Designing a minibinder against a transketolase C-terminal domain

How does a small protein hold on to a surface where greasy side chains, polar groups and stretches of backbone lie side by side? Covering hydrophobic surface is generally favorable, but a polar group that loses its water usually needs a new hydrogen-bond partner. That is the problem posed by this site on a transketolase C-terminal domain-containing protein from Alteromonadaceae.

The target sequence is: GVTPDEAMTALEIGKSRTCRETAKDKSESVAILNFGCLLPYALEAAEAIDATVIDMRFIKPLDGDAVLKAANEHSALITLEDGCIMGGAGSAVLEHLQQNGVLKAVKMLGLPDSFILQGTQQEMYKEHGLDAEGIIAAAKSLIG

The starting minibinder, 92 residues long, is: GVSINIITDGDDETYMSVYSPEEDGLKVTPEYDEEKDVLIANIYVDDELEAEVEISKDPKHFVKGVKKIRKALEEVYERNDIPYDFNAASAN

Structure prediction before any mutation:
Amino acid sequence: GVTPDEAMTALEIGKSRTCRETAKDKSESVAILNFGCLLPYALEAAEAIDATVIDMRFIKPLDGDAVLKAANEHSALITLEDGCIMGGAGSAVLEHLQQNGVLKAVKMLGLPDSFILQGTQQEMYKEHGLDAEGIIAAAKSLIG
Amino acid sequence: GVSINIITDGDDETYMSVYSPEEDGLKVTPEYDEEKDVLIANIYVDDELEAEVEISKDPKHFVKGVKKIRKALEEVYERNDIPYDFNAASAN
């Protein structure tokens, strides 16, 4: 069987990890590409809407093969990042899609550059649609 | 080849992001029609407009919009004997 060291090496080499796979037909499906600390919200949302969740882990270097596979296997993509959108993970994903001639609908979820909220982190995420409820709404707006 | 993505971001802006390297005389340009409040992909071959594809800014129509653009591109490629490969891209 696989030793713990071999399993850990596979995770490090992979850079990204598929955490959930949709059972939906490709034509009705969404993949959530998670960057950062919002993975629990992504998984909660994905359970409700039956979405694929990929924990991308790194913006740089981007796991570009995972991005292309997700684009090929799903009708729409959601990028989810816990920081500001400008110059962030969603932009890196878009750039990679463009370099590879991909046609895809993409919803980018993250914080606006010009805004720092007073209040709890949880309240900030909810206000900007980054909690599970917000992610569910974003997915439904893309596929109905 | 050409890449066209319909994007909405955290500031609720919806736009069409186009990468068009102008291969085989093919060029795609984005346009916003203020009167209809729609996005348009204009597809040219050798500076002649071959197709014009209107896309709703309503996110629930984005997947359909991408499929519509893909179909139009395929038809333009075929009419002009331009080889193409969209296997890495899928919309519904």
């Amino acid at each position: 069987g696989v030793t713990p060291d071999e399993a850990m090496t596979a995770l490090e080499i992979g850079k990204s990890r598929t955490c959930r796979e949709t059972a939906k037909d490709k034509s009705e499906s969404v993949a959530i590409l998670n960057f950062g600390c919002l993975l629990p919200y992504a998984l909660e949302a994905a359970e409700a809407i039956d979405a694929t969740v990929i924990d991308m882990r790194f913006i740089k270097p981007l796991d570009g093969d995972a991005v292309l596979k997700a684009a090929n296997e799903h009708s729409a993509l959601i990028t989810l990042e816990d920081g500001c959108i400008m110059g962030g993970a969603g932009s890196a994903v878009l750039e990679h899609l463009q370099q590879n001639g991909v046609l895809k609908a993409v919803k980018m979820l993250g914080l606006p550059d010009s805004f720092i909220l007073q209040g709890t982190q949880q309240e900030m995420y909810k206000e900007h649609g980054l909690d599970a409820e917000g992610i569910i709404a974003a997915a439904k707006s893309l596929i109905g | 080849g050409v890449s066209i993505n319909i994007i909405t971001d955290g500031d609720d802006e919806t736009y069409m992001s186009v990468y068009s390297p102008e291969e085989d005389g093919l060029k795609v340009t984005p346009e916003y029609d203020e009167e209809k409040d729609v996005l348009i992909a204009n597809i040219y071959v050798d500076d002649e407009l071959e197709a014009e594809v209107e896309i709703s800014k309503d996110p629930k129509h984005f997947v359909k919009g991408v499929k519509k653009i893909r179909k139009a591109l395929e038809e333009v490629y075929e009419r002009n004997d331009i080889p193409y490969d969209f296997n890495a891209a899928s919309a519904n």

Every structure and every change in binding described here is calculated, not measured. Each round makes a mutation in the best design so far and compares the result with that design.

1. What does S17P do in the binder's second strand? S17 rests against target L94 and hydrogen-bonds to target Q98. The variant is a much poorer predicted binder and is dropped. No reliable bound arrangement emerges. Proline removes both the hydroxyl and the backbone NH, so it may cost the bond to Q98 and disturb the strand as well.

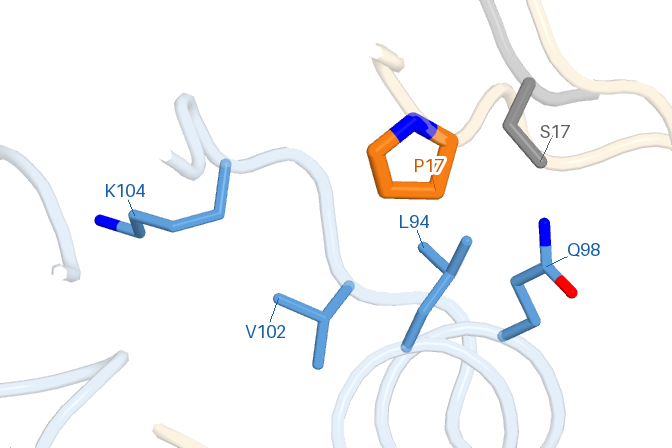
S17P laid onto the earlier design's pose, with the old side chain in gray, the new one in orange and target L94, Q98, V102 and K104 in blue. Here and below, any dashes link polar atoms that lie close in one sampled model; some don't hold up in repeat predictions, and the text doesn't count them.

2. How does I7D fare in the first strand? Binder I7 lies against target L94 and M108. The calculation strongly disfavors the mutation, so isoleucine stays. The variant cannot be placed with confidence, probably because aspartate brings a charge to a hydrophobic patch that isoleucine fits well.

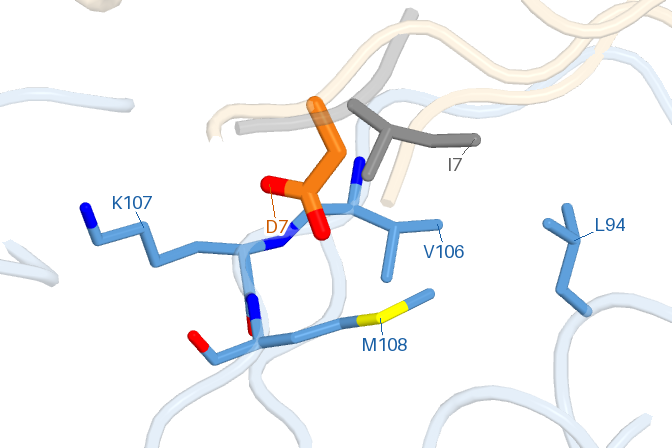
I7D overlaid on the earlier pose, with target L94, V106, K107 and M108.

3. What happens with I6G, next door? The backbone of binder I6 hydrogen-bonds to that of target K104 and V106, pairing the two proteins strand to strand. This is a far poorer predicted binder, and I6 remains. The complex is left uncertain. Glycine can make the same bonds in principle, but its flexibility likely destabilizes the strand that presents them.

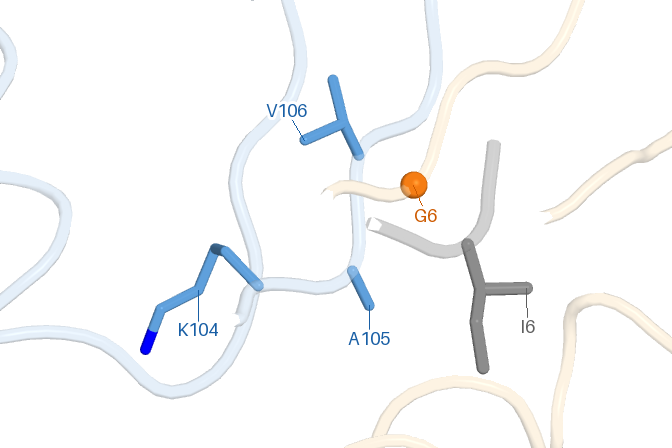
I6G overlaid on the earlier pose, beside target K104, A105 and V106.

4. How does a hydrophobic replacement, S17L, compare? The binder's serine touches target L94 and bonds to target Q98. Leucine is heavily disfavored by the calculation and is not kept. There is no dependable pose to inspect, but leucine, like proline, lacks the hydroxyl, which suggests that a small polar group matters here.

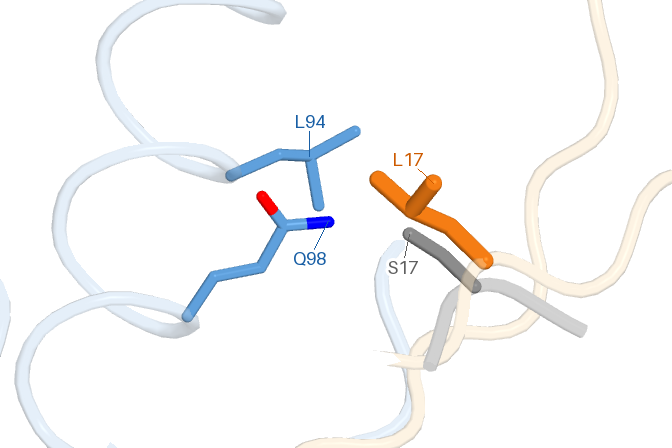
S17L with target L94 and Q98.

5. What comes of removing a charge with D9A? Binder D9, in the first strand, only grazes target I85, K107 and M108. Predicted binding is about the same, and the starting design stands. Alanine makes no lasting contact, while elsewhere binder I69 meets target L103. The aspartate seems to contribute little.

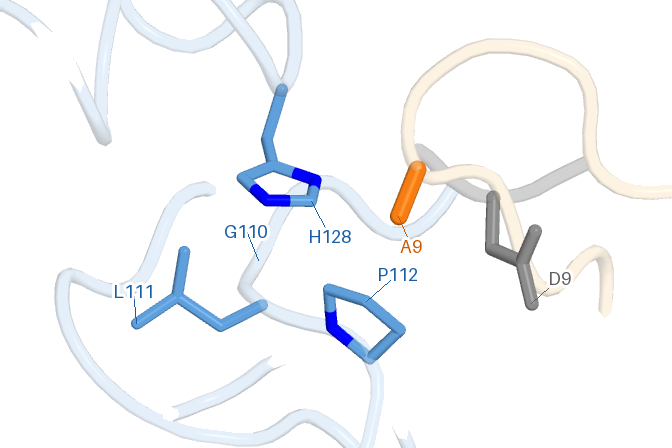
D9A, with the old binder laid onto the new pose, near target G110, L111, P112 and H128.

6. What does T8I change along the paired strand? Binder T8 makes backbone hydrogen bonds with target V106 and M108 and leans on target K107. The variant is a better predicted binder and becomes the best design so far. I8 keeps those contacts, binder N5 gains a hydrogen bond to the backbone of target V102, and binder I7 reaches target V106. Isoleucine retains threonine's strand-friendly branching and may sit better against the hydrocarbon part of the lysine.

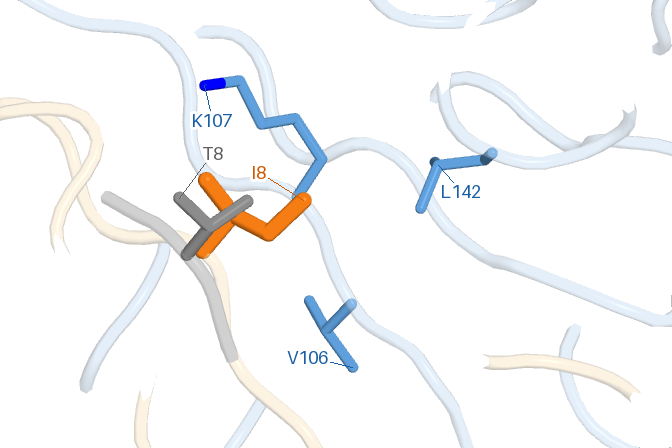
T8I with target V106, K107 and L142.

7. How does S17L behave with I8 in place? Binder S17 still contacts target L94 and hydrogen-bonds to target Q98. The result is again a much poorer predicted binder, and serine stays. No trustworthy complex appears, so the gain from T8I apparently cannot make up for losing the serine.

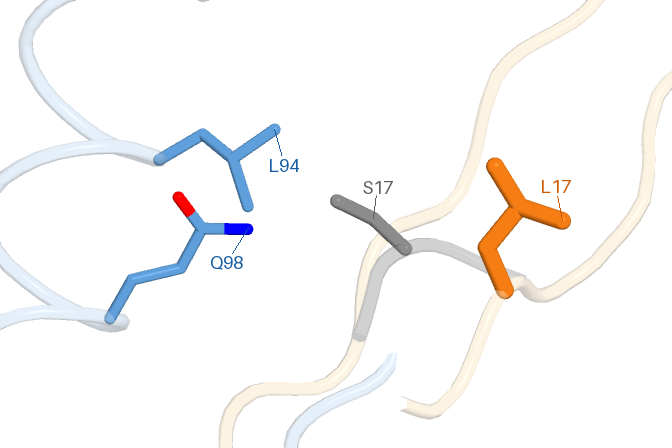
S17L superimposed on the earlier pose, with target L94 and Q98.

8. What is the effect of N5R in the first strand? Binder N5 touches target L94 and hydrogen-bonds to the backbone of target V102 and K104. The calculation disfavors arginine by a wide margin, and it is discarded. With no settled pose the cause is uncertain, but a long, charged side chain may be hard to accommodate beside the target's leucines.

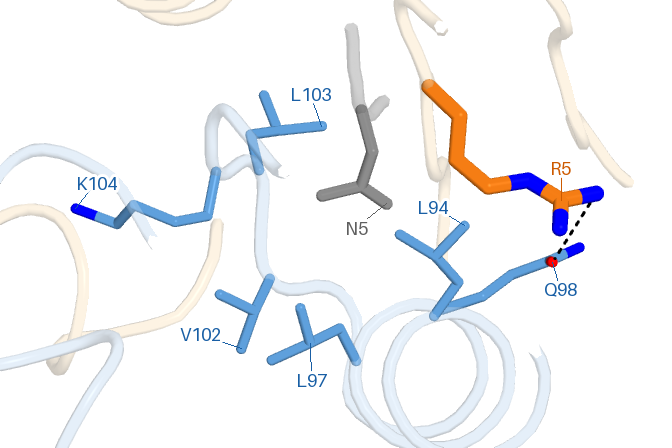
N5R among target L94, L97, Q98, V102, L103 and K104.

9. What about V2E, near the binder's amino terminus? V2 sits in a loop and only brushes target G101 and L103. The variant is a far poorer predicted binder, so valine is retained. The model finds no convincing placement, and the faint original contacts do not explain so large a loss.

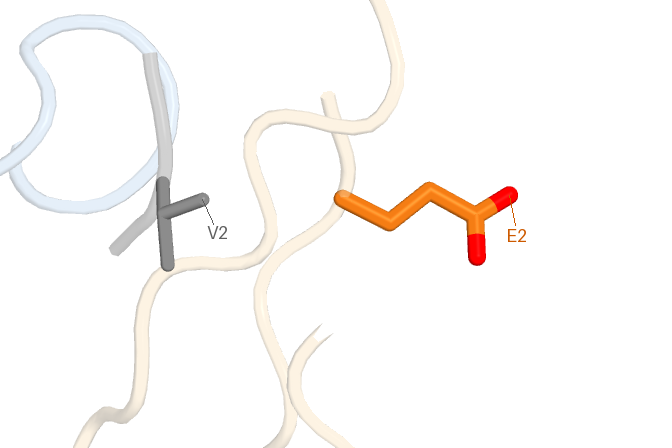
V2E laid onto the earlier pose, with no target residue close enough to be drawn.

10. What does S90N do at the other end of the chain? Binder S90, in a loop, lies against target L103 and hydrogen-bonds to its backbone. The mutation is favored by the calculation and is carried forward with T8I. N90 bonds to the backbone of target G101 and L103 and touches V102 and L103. Elsewhere, binder I4 gains contact with target L103, binder F86 loses it, and binder A89 meets target V102. The longer amide plausibly reaches backbone groups that a hydroxyl cannot span.

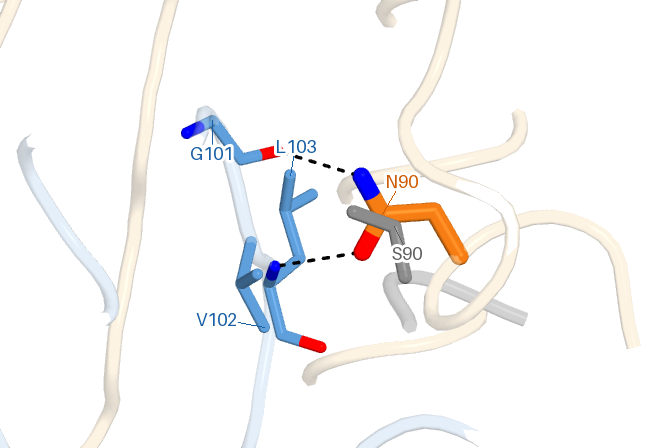
S90N with target G101, V102 and L103.

11. How does adding a methyl group through G10A turn out? In the best design so far, binder G10 lies in the loop after the first strand, in glancing contact with target M108, G110 and P112. Alanine gives a better predicted binder and is kept. A10 settles against target G110, while binder I4 loses its contact with target L103. The methyl may fill a small gap, stiffen the loop, or both.

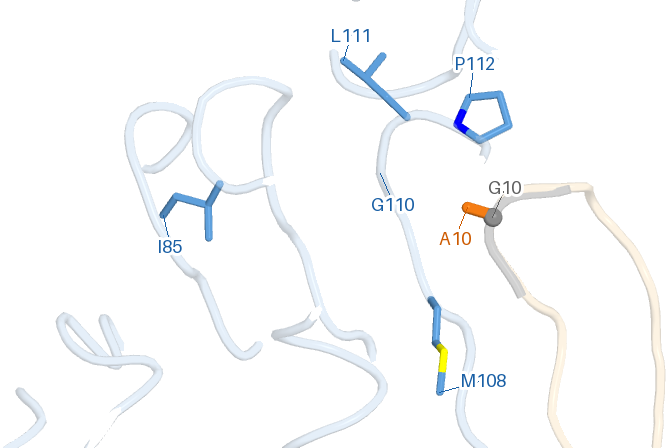
G10A with target I85, M108, G110, L111 and P112.

12. What does S17L do alongside T8I/G10A/S90N? Binder S17 has the same partners, target L94 and Q98. The mutation is strongly disfavored by the calculation and set aside. This time contacts can be read: leucine touches L94 but makes no bond to Q98, and binder N5 loses both its contact with L94 and its bond to the backbone of target K104. Beyond removing the hydroxyl, the larger side chain probably crowds the neighboring strand.

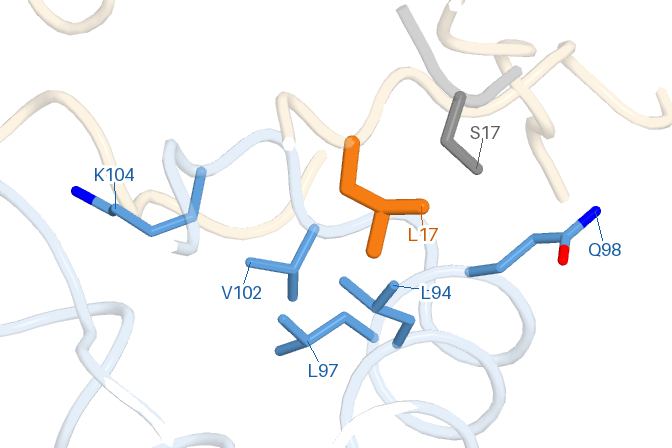
S17L, with the old binder laid onto the new pose, among target L94, L97, Q98, V102 and K104.

13. How does the binder's helix respond to K60N? K60 forms a backbone-to-backbone hydrogen bond with target S141. The variant is a poorer predicted binder, and lysine stays. N60 lacks that bond and touches target G144 instead. Asparagine is less suited to helices than lysine, so it may shift the local backbone away from its partner.

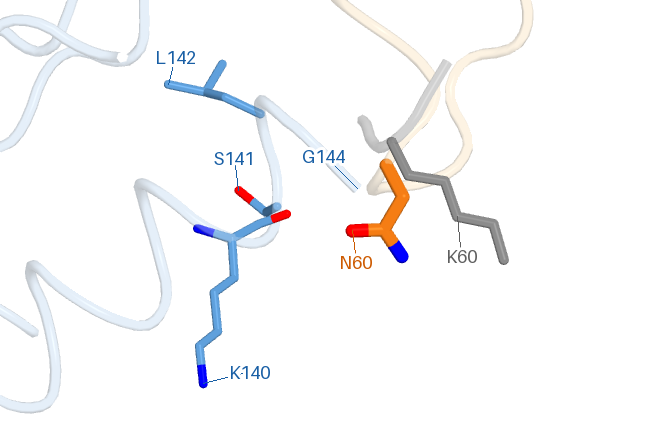
K60N with target K140, S141, L142 and G144.

14. What follows from lengthening an acidic side chain with D11E? Binder D11, a loop residue, rests on target P112. The calculation shows no real preference, so D11 remains. Glutamate keeps that contact and adds a hydrogen bond to the backbone of target D113. The new bond may only repay the cost of displacing water and ordering a longer side chain.

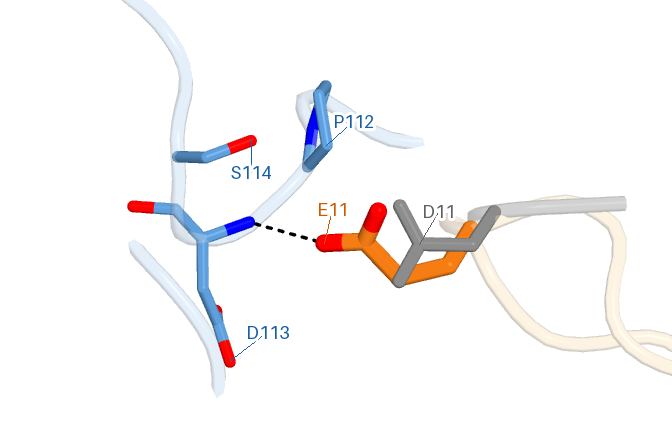
D11E with target P112, D113 and S114.

15. How does an aromatic ring fare in I7F? Binder I7 now nestles against target L94, V106 and M108. Phenylalanine makes a much poorer predicted binder and is rejected. Its binding position is unresolved. Taken with I7D, this suggests that the patch selects for size and shape as well as hydrophobicity.

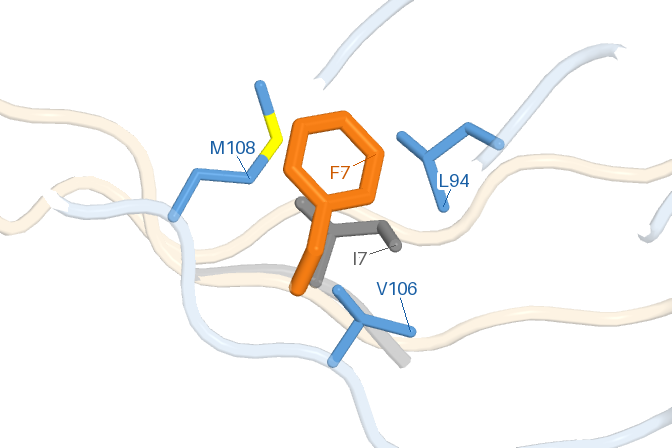
I7F with target L94, V106 and M108.

16. What does N87A do in the binder's tail? N87 hydrogen-bonds to the backbone of target N100 and touches target V102. Predicted binding is essentially unchanged, and the mutation is not adopted. Alanine has no persistent contact with the target, so the asparagine's interactions appear to bring little net benefit.

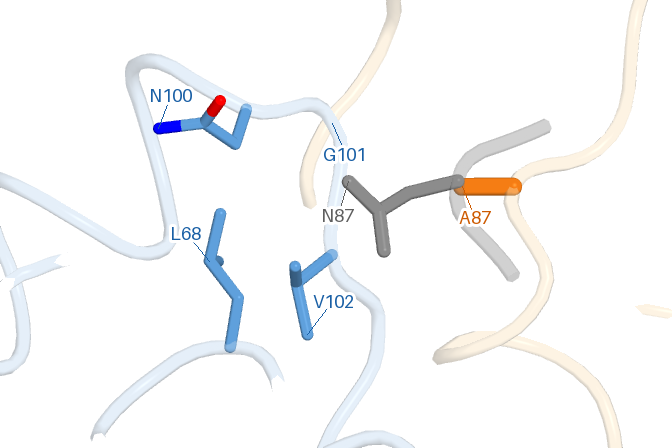
N87A with target L68, N100, G101 and V102.

17. What results from N5L, which swaps an amide for a hydrocarbon of similar size? Binder N5 contacts target L94 and bonds to the backbone of target V102 and K104. The calculation favors leucine, and it joins the best design so far. L5 gives up those bonds and fits against target L94, L97, Q98 and K104. Binder I7 loses touch with target V106, as does binder S17 with target L94. Burying a compact nonpolar group seems worth more here than the amide's bonds, which also fits the result for arginine.

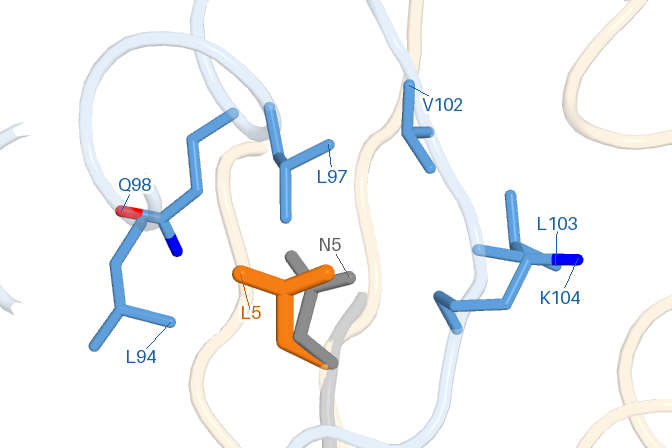
N5L among target L94, L97, Q98, V102, L103 and K104.

18. What happens when D11S removes a loop charge? Binder D11 now only skims target P112. The variant is neither a better nor a poorer predicted binder, and aspartate stays. Serine skims P112 too, while binder N90 no longer rests against target L103. Together with D11E, this points to a tolerant position.

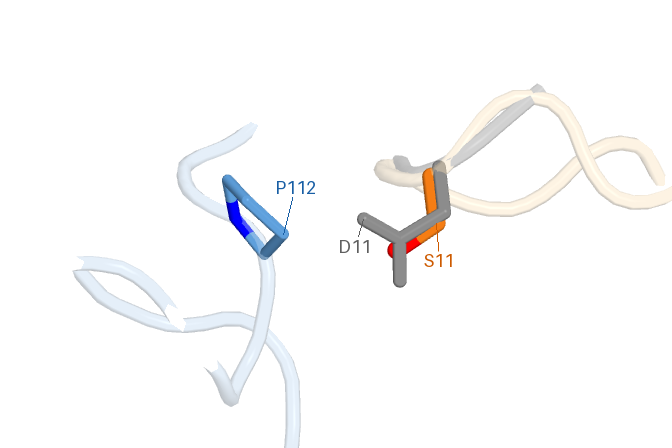
D11S beside target P112.

19. How does taking away a methyl group with A88G compare? Binder A88, in the tail, makes only marginal contact with target K26 and N72. The calculation rates the two designs about equally, so alanine is retained. Glycine just brushes N72, and the methyl probably does little at the interface.

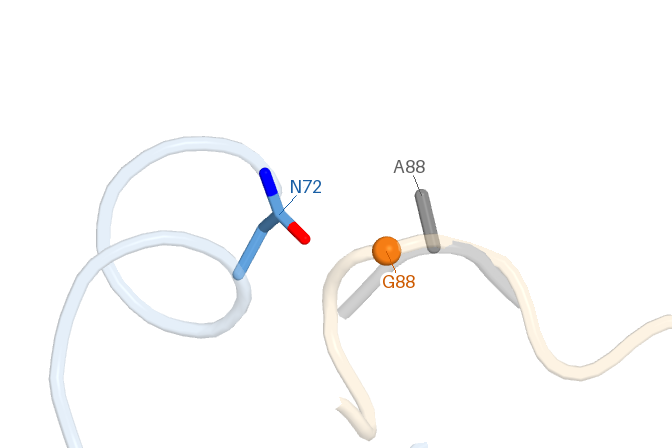
A88G beside target N72.

The best design overall carries N5L/T8I/G10A/S90N. It is a far better predicted binder than the starting design, and its interface is modelled with confidence.

Its sequence is: GVSILIIIDADDETYMSVYSPEEDGLKVTPEYDEEKDVLIANIYVDDELEAEVEISKDPKHFVKGVKKIRKALEEVYERNDIPYDFNAANAN

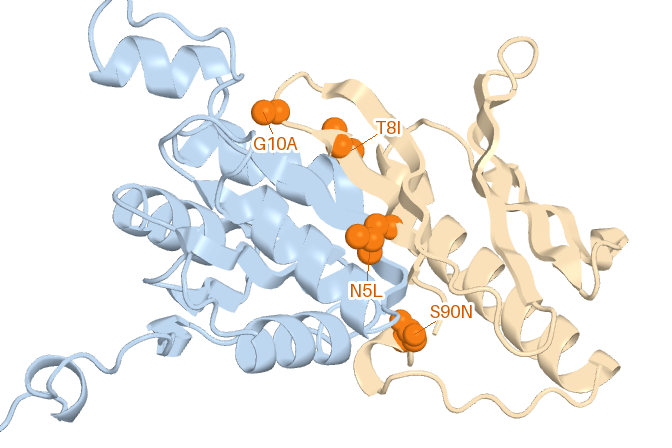
The whole final complex, with the target in pale blue, the binder in pale orange and the side chains that differ from the start as orange spheres.

What does this target want from a binder? The predictions favor a strand that pairs with the target's backbone, as binder I4, I6 and I8 do along target V102 to M108. Isoleucine is preferred to glycine at binder position 6 and to threonine at position 8. Between these residues, medium-sized aliphatic side chains suit the hydrophobic surface: leucine at position 5 against target L94 and L97, and isoleucine at position 7 against target L94 and M108.

Around that strand, the predictions favor a small hydrogen-bonding serine at binder position 17 for target Q98, alanine at position 10 against target I85 and G110, and asparagine at position 90 for the backbone of target G101 and L103. In the helix, lysine at position 60 is preferred to asparagine and keeps the backbone bond to target S141.

The changes to avoid, by the same predictions, are arginine at binder position 5, glycine at 6, aspartate or phenylalanine at 7, proline or leucine at 17 and, for reasons the contacts leave open, glutamate at 2. Positions 9, 11, 87 and 88 are indifferent to the mutations tried, even where a hydrogen bond is gained or lost. The predictions favor a well-formed strand and closely fitting side chains over simply adding polar contacts.